# Side-chain chemistry of a minibinder against PRTRC system protein C

A surface that mixes hydrophobic side chains, charges and exposed backbone poses a chemical problem: a binder must cover the nonpolar parts without stripping water from polar groups for which it offers no partner. PRTRC system protein C from Tetragenococcus presents such a surface, spread over helices, strands and loops. The binder examined here is a helical protein of 87 residues.

Target sequence: MTKLKYGETTLPVGDNVTEEDGKASLARICPELSNATSEVTYEDGEKVIEFKVQSGTKGAGRIVARYNGEDLTLPEGTTAEDAKKSLSVVYPELANASIPEGELIDGDIIYNFKVQSGTKGIIA

Starting binder: SLEEAEEFLKYVKETMEELAKELDLNDYEILALMIEVDKLYRKLKFIVNLIIKYGVRSDKAYELIEKLIEEIEKKLEIIKAKLKEKQ

This is the structural model for those sequences.
Amino acid sequence: MTKLKYGETTLPVGDNVTEEDGKASLARICPELSNATSEVTYEDGEKVIEFKVQSGTKGAGRIVARYNGEDLTLPEGTTAEDAKKSLSVVYPELANASIPEGELIDGDIIYNFKVQSGTKGIIA
Amino acid sequence: SLEEAEEFLKYVKETMEELAKELDLNDYEILALMIEVDKLYRKLKFIVNLIIKYGVRSDKAYELIEKLIEEIEKKLEIIKAKLKEKQ
């Protein structure tokens, strides 16, 4: 079994899949992969074809939710709303927090969450 | 429960590997669905790992898990149905 990888996406595919065929098929769904480079590696004896997007696009950047000095790296493609929902699993006070604007820092998107304490417990 | 979510993550991973044996990369509709399942799988895995590391502190975590499981199940069933049509 072969795996196609780009960013955090990993897809199992058949062993007969080539770099060229994998790229062509993925590019139909993700057009930015049309000009990607590819590299073949082996992980635990399995063939992995990794695609890396060229120029102007960075698939390596993290999405980070920041709250009270703690940073949590979030899955690729996470929105600010998804970040709030995920963070509220461990910080319930964030359930009603405002959605921050993302800040781009060294390729990473940082969502800096803050709690507004004036409105909790007023709604009956 | 968390145990059910962990078993479901294993089920998804195993199911995706089985479906890959029947995947034609020229079937872009199925390929797109498998990509979406991978995205949902990673989101669910992230939530489950948060609970393992920090413990659950919100009943909304349970709602998030259930919604993700439902979405993944629906997409897997669509993929299975479309692959059967190709036989």
């Amino acid at each position: 079994m072969t795996k196609l990888k780009y960013g955090e996406t990993t897809l199992p595919v058949g062993d007969n899949v080539t770099e060229e065929d994998g790229k062509a098929s993925l590019a139909r769904i993700c057009p930015e992969l049309s000009n990607a480079t590819s590299e073949v590696t082996y992980e635990d004896g399995e063939k992995v074809i990794e695609f890396k997007v060229q120029s102007g696009t960075k698939g390596a950047g993290r999405i980070v939710a920041r709250y009270n000095g703690e940073d949590l790296t979030l899955p690729e493609g996470t929105t600010a709303e998804d970040a709030k929902k995920s963070l509220s699993v461990v910080y319930p006070e964030l359930a009603n927090a405002s959605i921050p604007e993302g800040e781009l820092i060294d390729g990473d998107i940082i969502y800096n969450f803050k709690v507004q304490s004036g409105t909790k417990g007023i709604i009956a | 429960s968390l145990e059910e979510a962990e078993e479901f993550l294993k089920y998804v991973k195993e199911t995706m590997e089985e479906l890959a044996k029947e995947l034609d990369l020229n079937d872009y509709e199925i390929l797109a669905l498998m990509i979406e399942v991978d995205k949902l799988y990673r989101k669910l895995k992230f939530i489950v790992n948060l609970i393992i590391k920090y413990g659950v502190r919100s009943d909304k975590a349970y709602e998030l898990i259930e919604k993700l499981i439902e979405e993944i199940e629906k997409k897997l069933e669509i993929i299975k149905a479309k692959l059967k049509e190709k036989q």

All structures and binding effects described here come from calculation rather than experiment.

Initially, the binder's second helix supplies much of the interface. Its Leu31, Ala32 and Ile35 gather around target Ile29, its Phe46 rests on target Leu74, Pro75 and Ser86, and its Arg42 and Lys43 pair with target Glu8 and Asp82, respectively. Each design applies one or more swaps, chosen by a script and numbered along the binder, to the best sequence so far, called the baseline.

1. L25Q with F46N is predicted to weaken binding greatly. In the baseline, binder Leu25 lies against target Val17 and Ser25, while binder Phe46 covers the patch around target Pro75. Both become polar amides, and the design cannot be placed reliably on the target. Lost hydrophobic burial is a likely cause, although the two swaps cannot be judged separately.

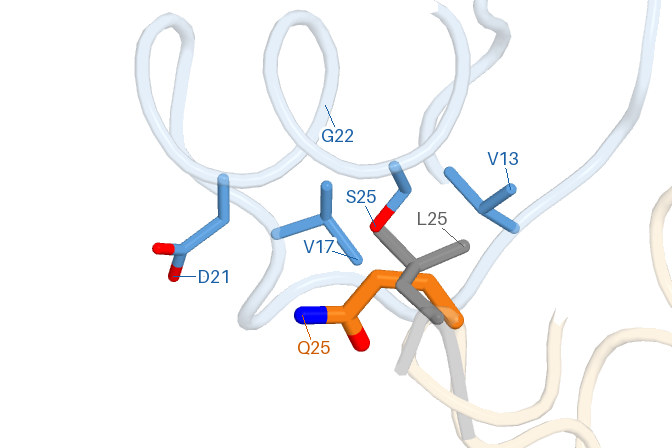
Binder swap L25Q near target Val17 and Ser25, with the old side chain gray, the new one orange and target residues blue. In every panel, a dashed line is a polar contact in that particular model; the text counts only contacts that most of the models share.

2. The design combining D38A, L50I and L64D underperforms in silico. Beforehand, binder Asp38 touches target Thr9, binder Leu50 grazes target Leu72, Ser86 and Val90, and binder Leu64 meets target Lys85. No dependable complex emerges afterward. Isoleucine and aspartate both suit helices less well than leucine, which may contribute. The starting sequence remains the baseline.

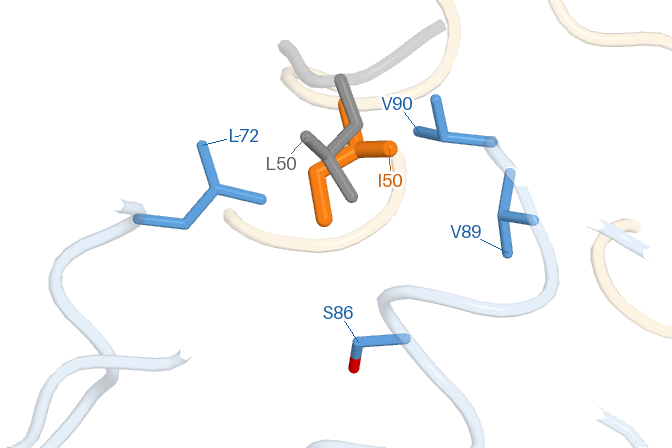
Binder swap L50I with target Leu72, Ser86, Val89 and Val90.

3. Together, L31V, A32M and F46E are expected to reduce affinity sharply. The first two reshape the binder surface that fits against target Ile29, and the third replaces the ring on target Leu74 and Pro75 with a carboxylate. The resulting orientation is uncertain. As in design 1, a polar group may be a poor substitute for binder Phe46, but neither design isolates that swap.

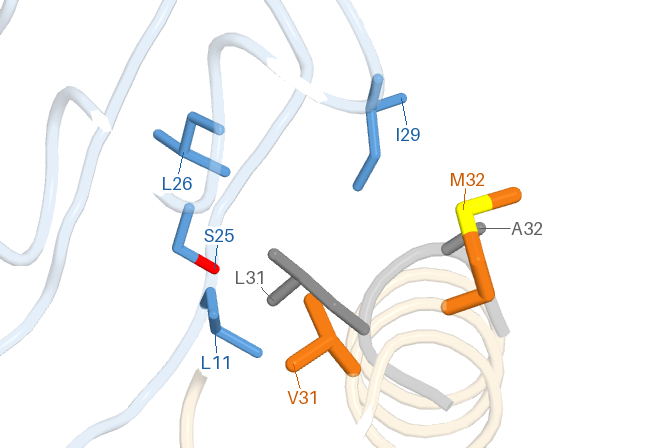
Binder swaps L31V and A32M beside target Leu11, Ser25, Leu26 and Ile29.

4. L50G plus E73K is predicted to be deleterious. Binder Leu50 has only marginal contact with the target, and binder Glu73 has no persistent partner, so the old contacts explain little, and the new ones cannot be assigned with confidence. Glycine's flexibility may destabilize the second helix. Neither swap is kept.

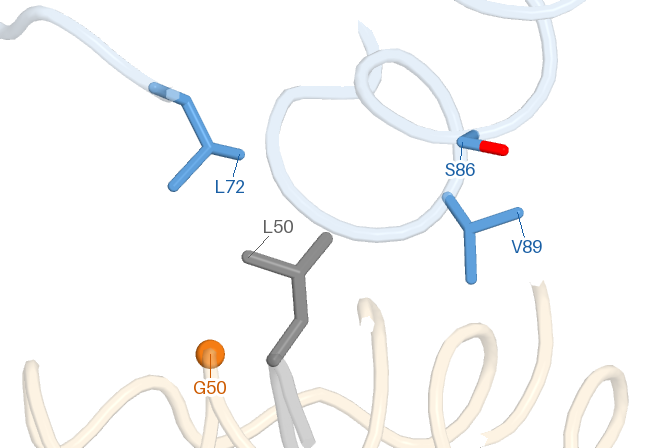
Binder swap L50G near target Leu72, Ser86 and Val89.

5. With A20G, K60Y and L64F, the design outperforms the baseline in silico, and all three swaps are carried forward. Where binder Ala20 touched target Pro12 and Val13, Gly20 makes a backbone hydrogen bond with target Gly14, perhaps because losing the methyl allows a closer approach. Binder Tyr60 reaches target Val89, whereas the lysine had no steady partner. Against these gains, binder position 64 loses its contact with target Lys85, and binder Arg57 its backbone hydrogen bond to target Val89. The credit belongs to the combination.

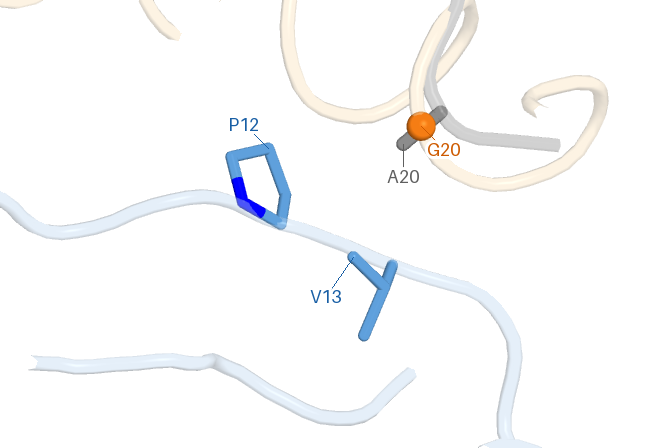
Binder swap A20G beside target Pro12 and Val13.

6. G20P and L25M are predicted to diminish binding severely. Binder Pro20 touches target Pro12 but lacks glycine's hydrogen bond to target Gly14. Binder Met25 retains leucine's contacts and adds target Leu4 and Val13. Proline has no amide hydrogen and tends to distort helices, a cost that could outweigh the extra packing, though methionine may share the blame.

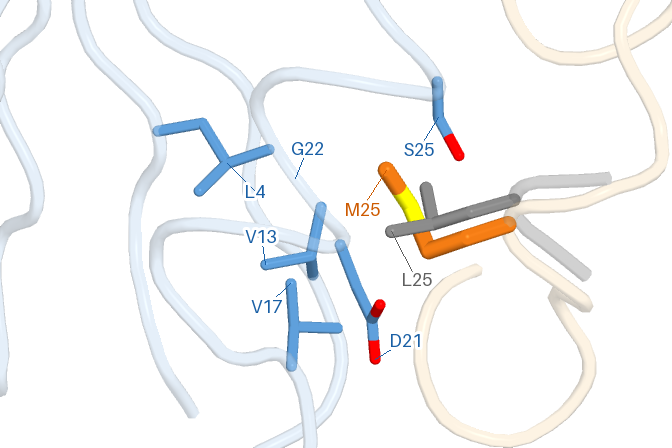
Binder swap L25M among target Leu4, Val13, Val17 and Ser25.

7. Y54K with K67E is expected to enhance affinity, and this design becomes the baseline. Binder Lys54 replaces tyrosine's hydrogen bond to target Glu70 with a salt bridge while still touching target Val90. Binder Glu67 just reaches target Lys85, where the lysine had no lasting contact. Better charge complementarity plausibly helps, as may the new packing of binder Leu50 on target Val89 and Val90, and of binder Val56 on target Val90.

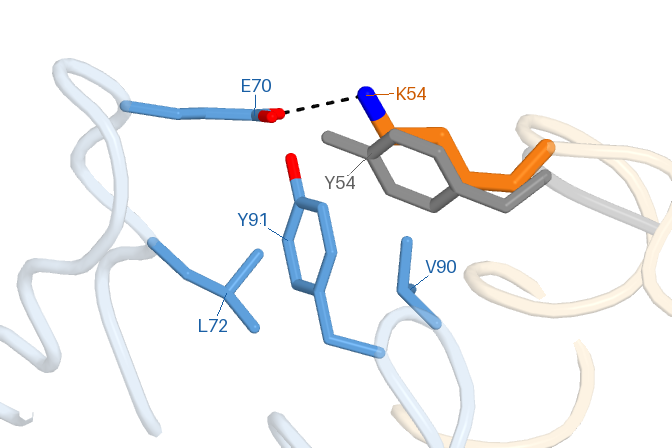
Binder swap Y54K with target Glu70, Leu72, Val90 and Tyr91.

8. The pair I47N and F64W is predicted to be neutral and is not retained. Binder Asn47 trades isoleucine's packing against target Ser86 and Val89 for a hydrogen bond to that serine. Binder Trp64 adds target Asp82 to the Lys85 contact that phenylalanine makes in the current baseline. Binder Val56 and Tyr60 meanwhile lose contacts, so gains and losses may cancel.

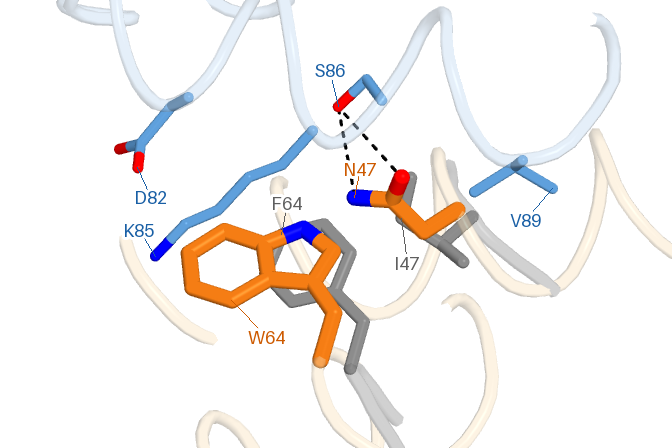
Binder swaps I47N and F64W near target Asp82, Lys85, Ser86 and Val89.

9. E6K leaves predicted binding essentially unchanged. Neither glutamate nor lysine at this position on the binder's first helix engages the target consistently, which probably explains why a charge reversal matters so little. The baseline keeps Glu6.

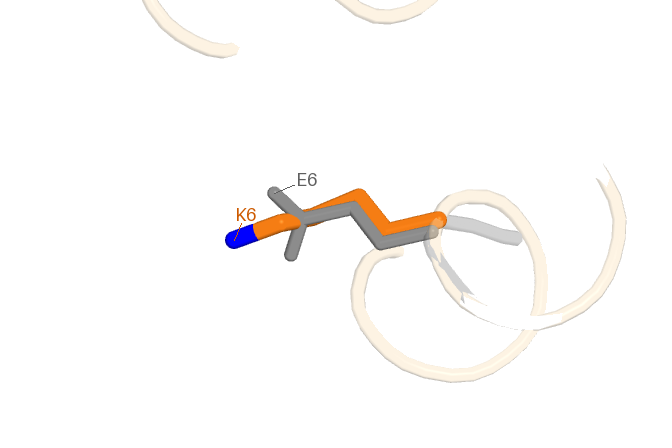
Binder swap E6K, with no target residue near enough to draw.

10. A design carrying L25R, Y28I and D38E underperforms markedly in silico. Binder Arg25 gains a salt bridge to target Asp21 but gives up leucine's contact with target Val17. Binder Ile28 touches target Ser25 and Arg28, as tyrosine did, while binder Glu38 loses aspartate's hydrogen bond to the backbone of target Thr10. The new ion pair apparently cannot repay the combined loss of packing and backbone recognition.

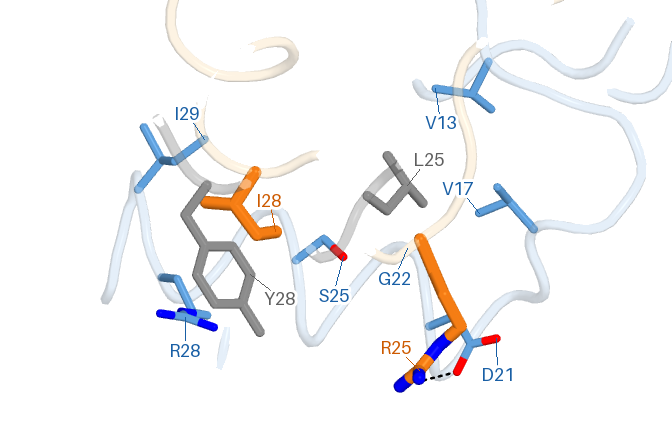
Binder swaps L25R and Y28I with target Val17, Asp21, Ser25 and Arg28.

11. M16V together with L50H is predicted to be strongly deleterious. Binder Val16 sits more firmly on target Pro12 than methionine did. However, binder Leu50 had spanned target Leu72, Val89 and Val90, and His50 keeps only Val90. Binder Phe46 also leaves target Leu74 and Pro75, and binder Arg42 loses its salt bridge to target Glu8. The polar imidazole may fit this hydrophobic patch poorly and unsettle the helix's other contacts.

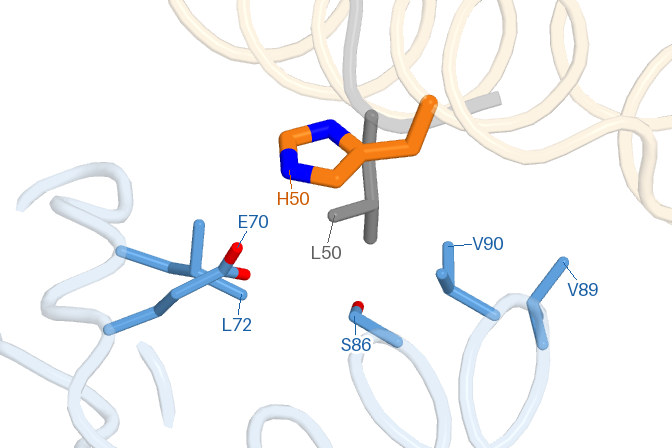
Binder swap L50H among target Glu70, Leu72, Val89 and Val90.

12. G20I, A32K and Y60R are expected to reduce affinity substantially. No trustworthy arrangement of the complex results, so only the old contacts offer clues. Isoleucine adds bulk where binder Gly20 skims target Pro12 to Gly14, lysine puts a charge where binder Ala32 meets target Ile29, and arginine replaces a ring lying across target Lys85, Ser88 and Val89. Any of these could be costly.

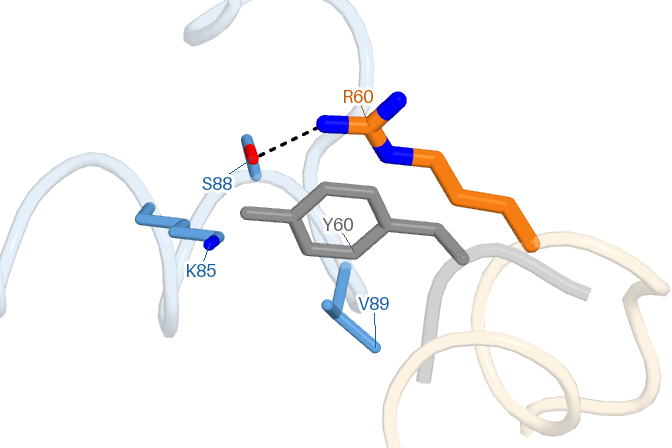
Binder swap Y60R beside target Lys85, Ser88 and Val89.

13. On its own, F64W is predicted to be neutral. Binder Trp64 keeps phenylalanine's contact with target Lys85 and adds target Ser86, but binder Tyr60 loses target Val89. The larger ring seems to redistribute packing without improving it, consistent with design 8, and phenylalanine stays.

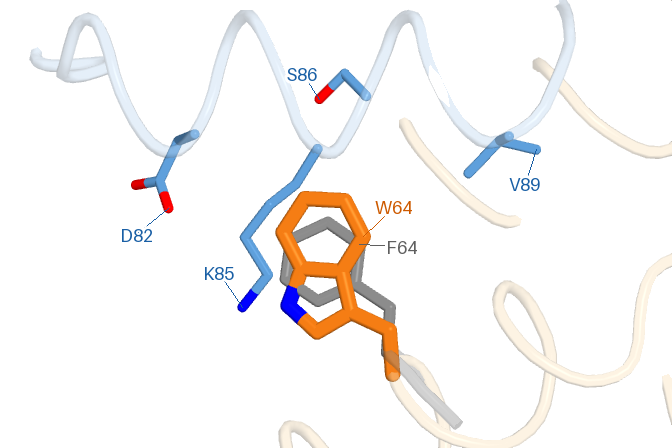
Binder swap F64W with target Asp82, Lys85, Ser86 and Val89.

14. Combining L31E, R42L and F64L is predicted to weaken binding drastically. In the baseline, binder Leu31 nestles against target Ser25, Leu26 and Ile29, binder Arg42 bonds with target Glu8 and Thr9, and binder Phe64 touches target Lys85. The design has no well-defined binding mode. Burying a carboxylate and removing arginine's polar network are both plausible penalties.

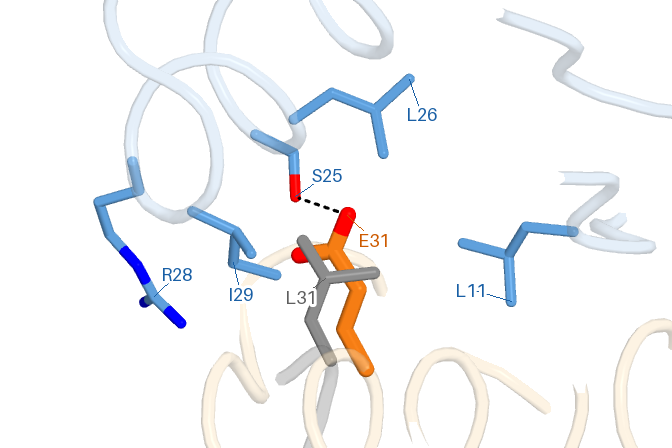
Binder swap L31E near target Leu11, Ser25, Leu26 and Ile29.

15. N26K and E85A are predicted to boost binding, and both enter the baseline. Binder residue 26, in a loop, only brushes target Ser25 as either asparagine or lysine. Binder residue 85 has no stable target contact before or after. The contacts do not explain this gain.

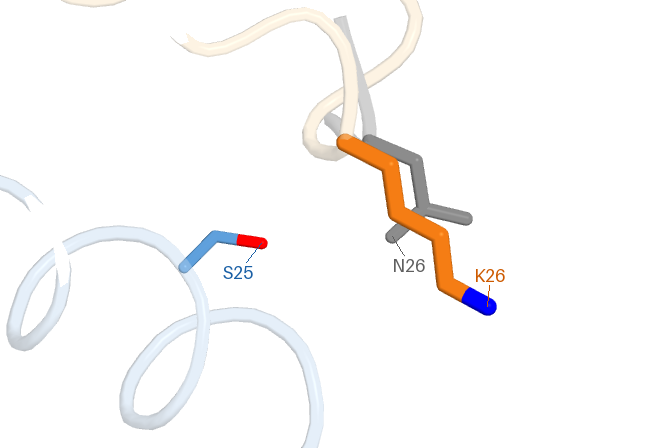
Binder swap N26K beside target Ser25.

16. The single swap K43L is predicted to be beneficial and is adopted. Binder Leu43 gives up lysine's salt bridge with target Asp82, yet still touches that residue and adds target Pro75. Nearby, binder Phe46 gains target Thr73, while binder Arg42 loses its hydrogen bond to target Thr9. Covering the proline ring may be worth more than an ion pair whose partners must shed water to meet.

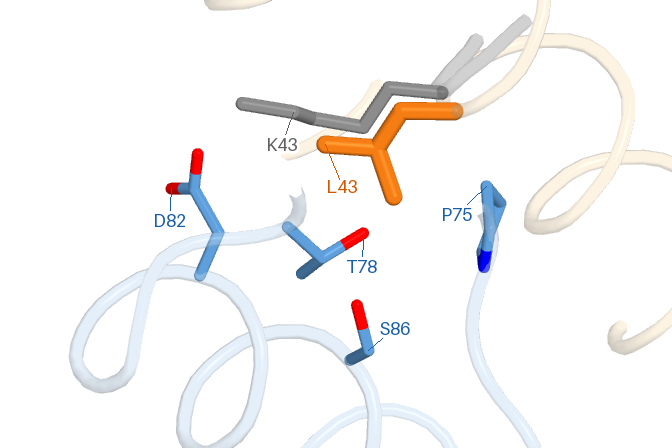
Binder swap K43L with target Pro75, Thr78, Asp82 and Ser86.

17. The design with E17K and V56I roughly matches the baseline in silico. Binder residue 17 shifts from target Pro12 to Met1, and binder Ile56 adds target Val90 to valine's contact with Val89. These adjustments appear to offer no net advantage, and neither is kept.

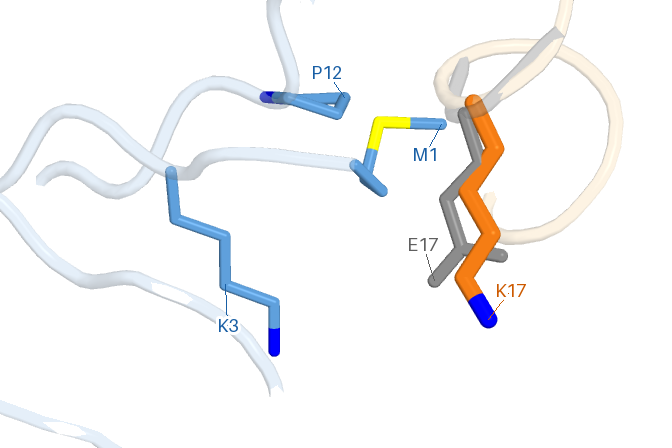
Binder swap E17K near target Met1, Lys3 and Pro12.

18. V56I alone is expected to leave affinity about the same. Binder Ile56 again spans target Val89 and Val90. Elsewhere, binder Leu43 gains target Thr78 and binder Lys54 gains target Val90, but binder Phe46 loses target Thr73. The binder's loop seems to tolerate the extra carbon without profiting from it, so valine remains.

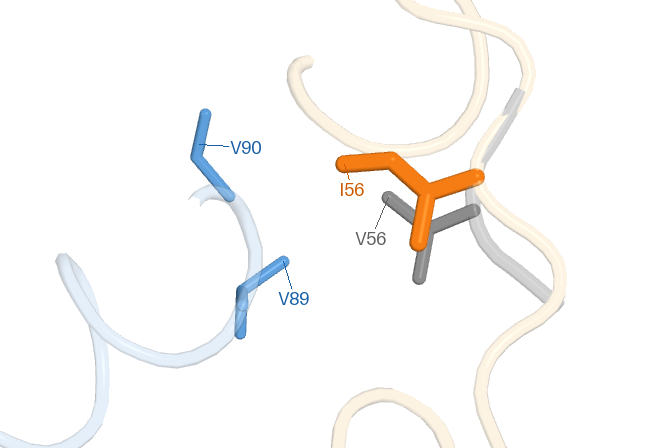
Binder swap V56I beside target Val89 and Val90.

19. D38F with L43I is predicted to diminish binding greatly. Binder Phe38 touches target Thr9 and Thr10, but its ring cannot reproduce aspartate's hydrogen bond to the Thr10 backbone. Binder Ile43 retains target Pro75 and loses Asp82. Binder Leu50 and Val56 also lose target Val89, suggesting a wider shift in fit that either swap could cause. Both are discarded.

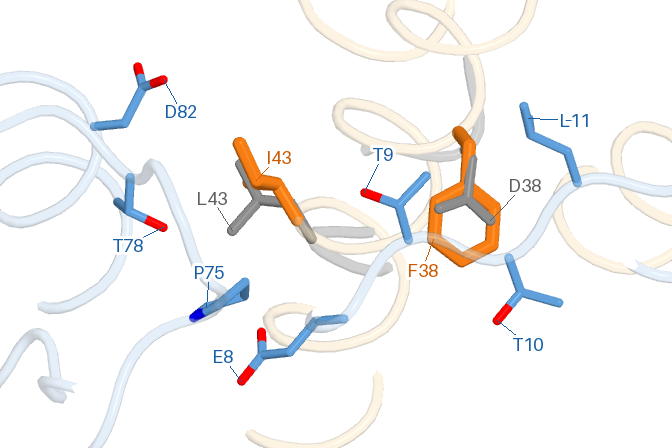
Binder swaps D38F and L43I with target Thr9, Thr10, Pro75 and Asp82.

The best sequence overall is design 16, which far outperforms the start in silico and has a confidently predicted interface. It carries A20G, N26K, K43L, Y54K, K60Y, L64F, K67E and E85A.

Final binder: SLEEAEEFLKYVKETMEELGKELDLKDYEILALMIEVDKLYRLLKFIVNLIIKKGVRSDYAYEFIEELIEEIEKKLEIIKAKLKAKQ

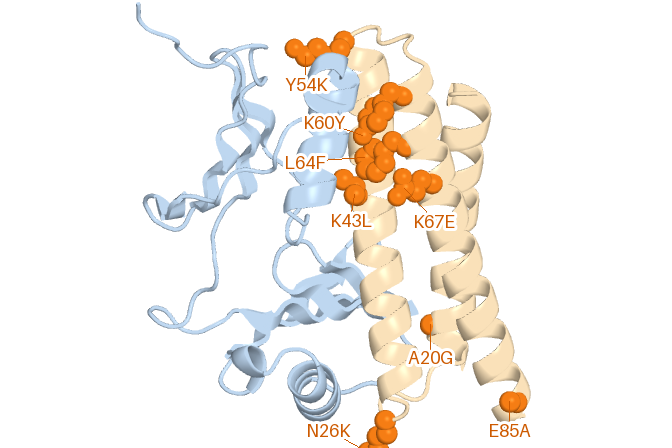
The whole final complex, with the target pale blue, the binder pale orange and side chains that differ from the start as orange spheres.

The predictions favor a binder with a long hydrophobic face on its second helix. Binder Leu31, Ala32 and Ile35 surround target Ile29, binder Leu43 and the aromatic Phe46 cover target Pro75, and binder Ile47 and Leu50 meet the patch around target Val89, supported by binder Val56 and Tyr60. In the loop before that helix, binder Leu25 covers target Val17. Leucine over lysine at binder position 43 is the one gain traced to a single swap, and the other preferences are inferred from contacts and combined swaps.

Around this face, the favored designs give polar groups specific partners. Binder Asp38 bonds to the backbone of target Thr10, and binder Arg42, Lys54 and Glu67 pair with target Glu8, Glu70 and Lys85, respectively. A very small residue appears to suit binder position 20, close to the backbone of target Gly14.

The predictions disfavor combinations that put polar or charged side chains at binder positions 25, 31, 32, 46 or 50, place proline or bulk at 20 or glycine at 50, or replace Asp38 or Arg42. Enlarging binder residues 56 or 64 brings no computed benefit, so added contact seems worthwhile only when the rest of the interface keeps its fit.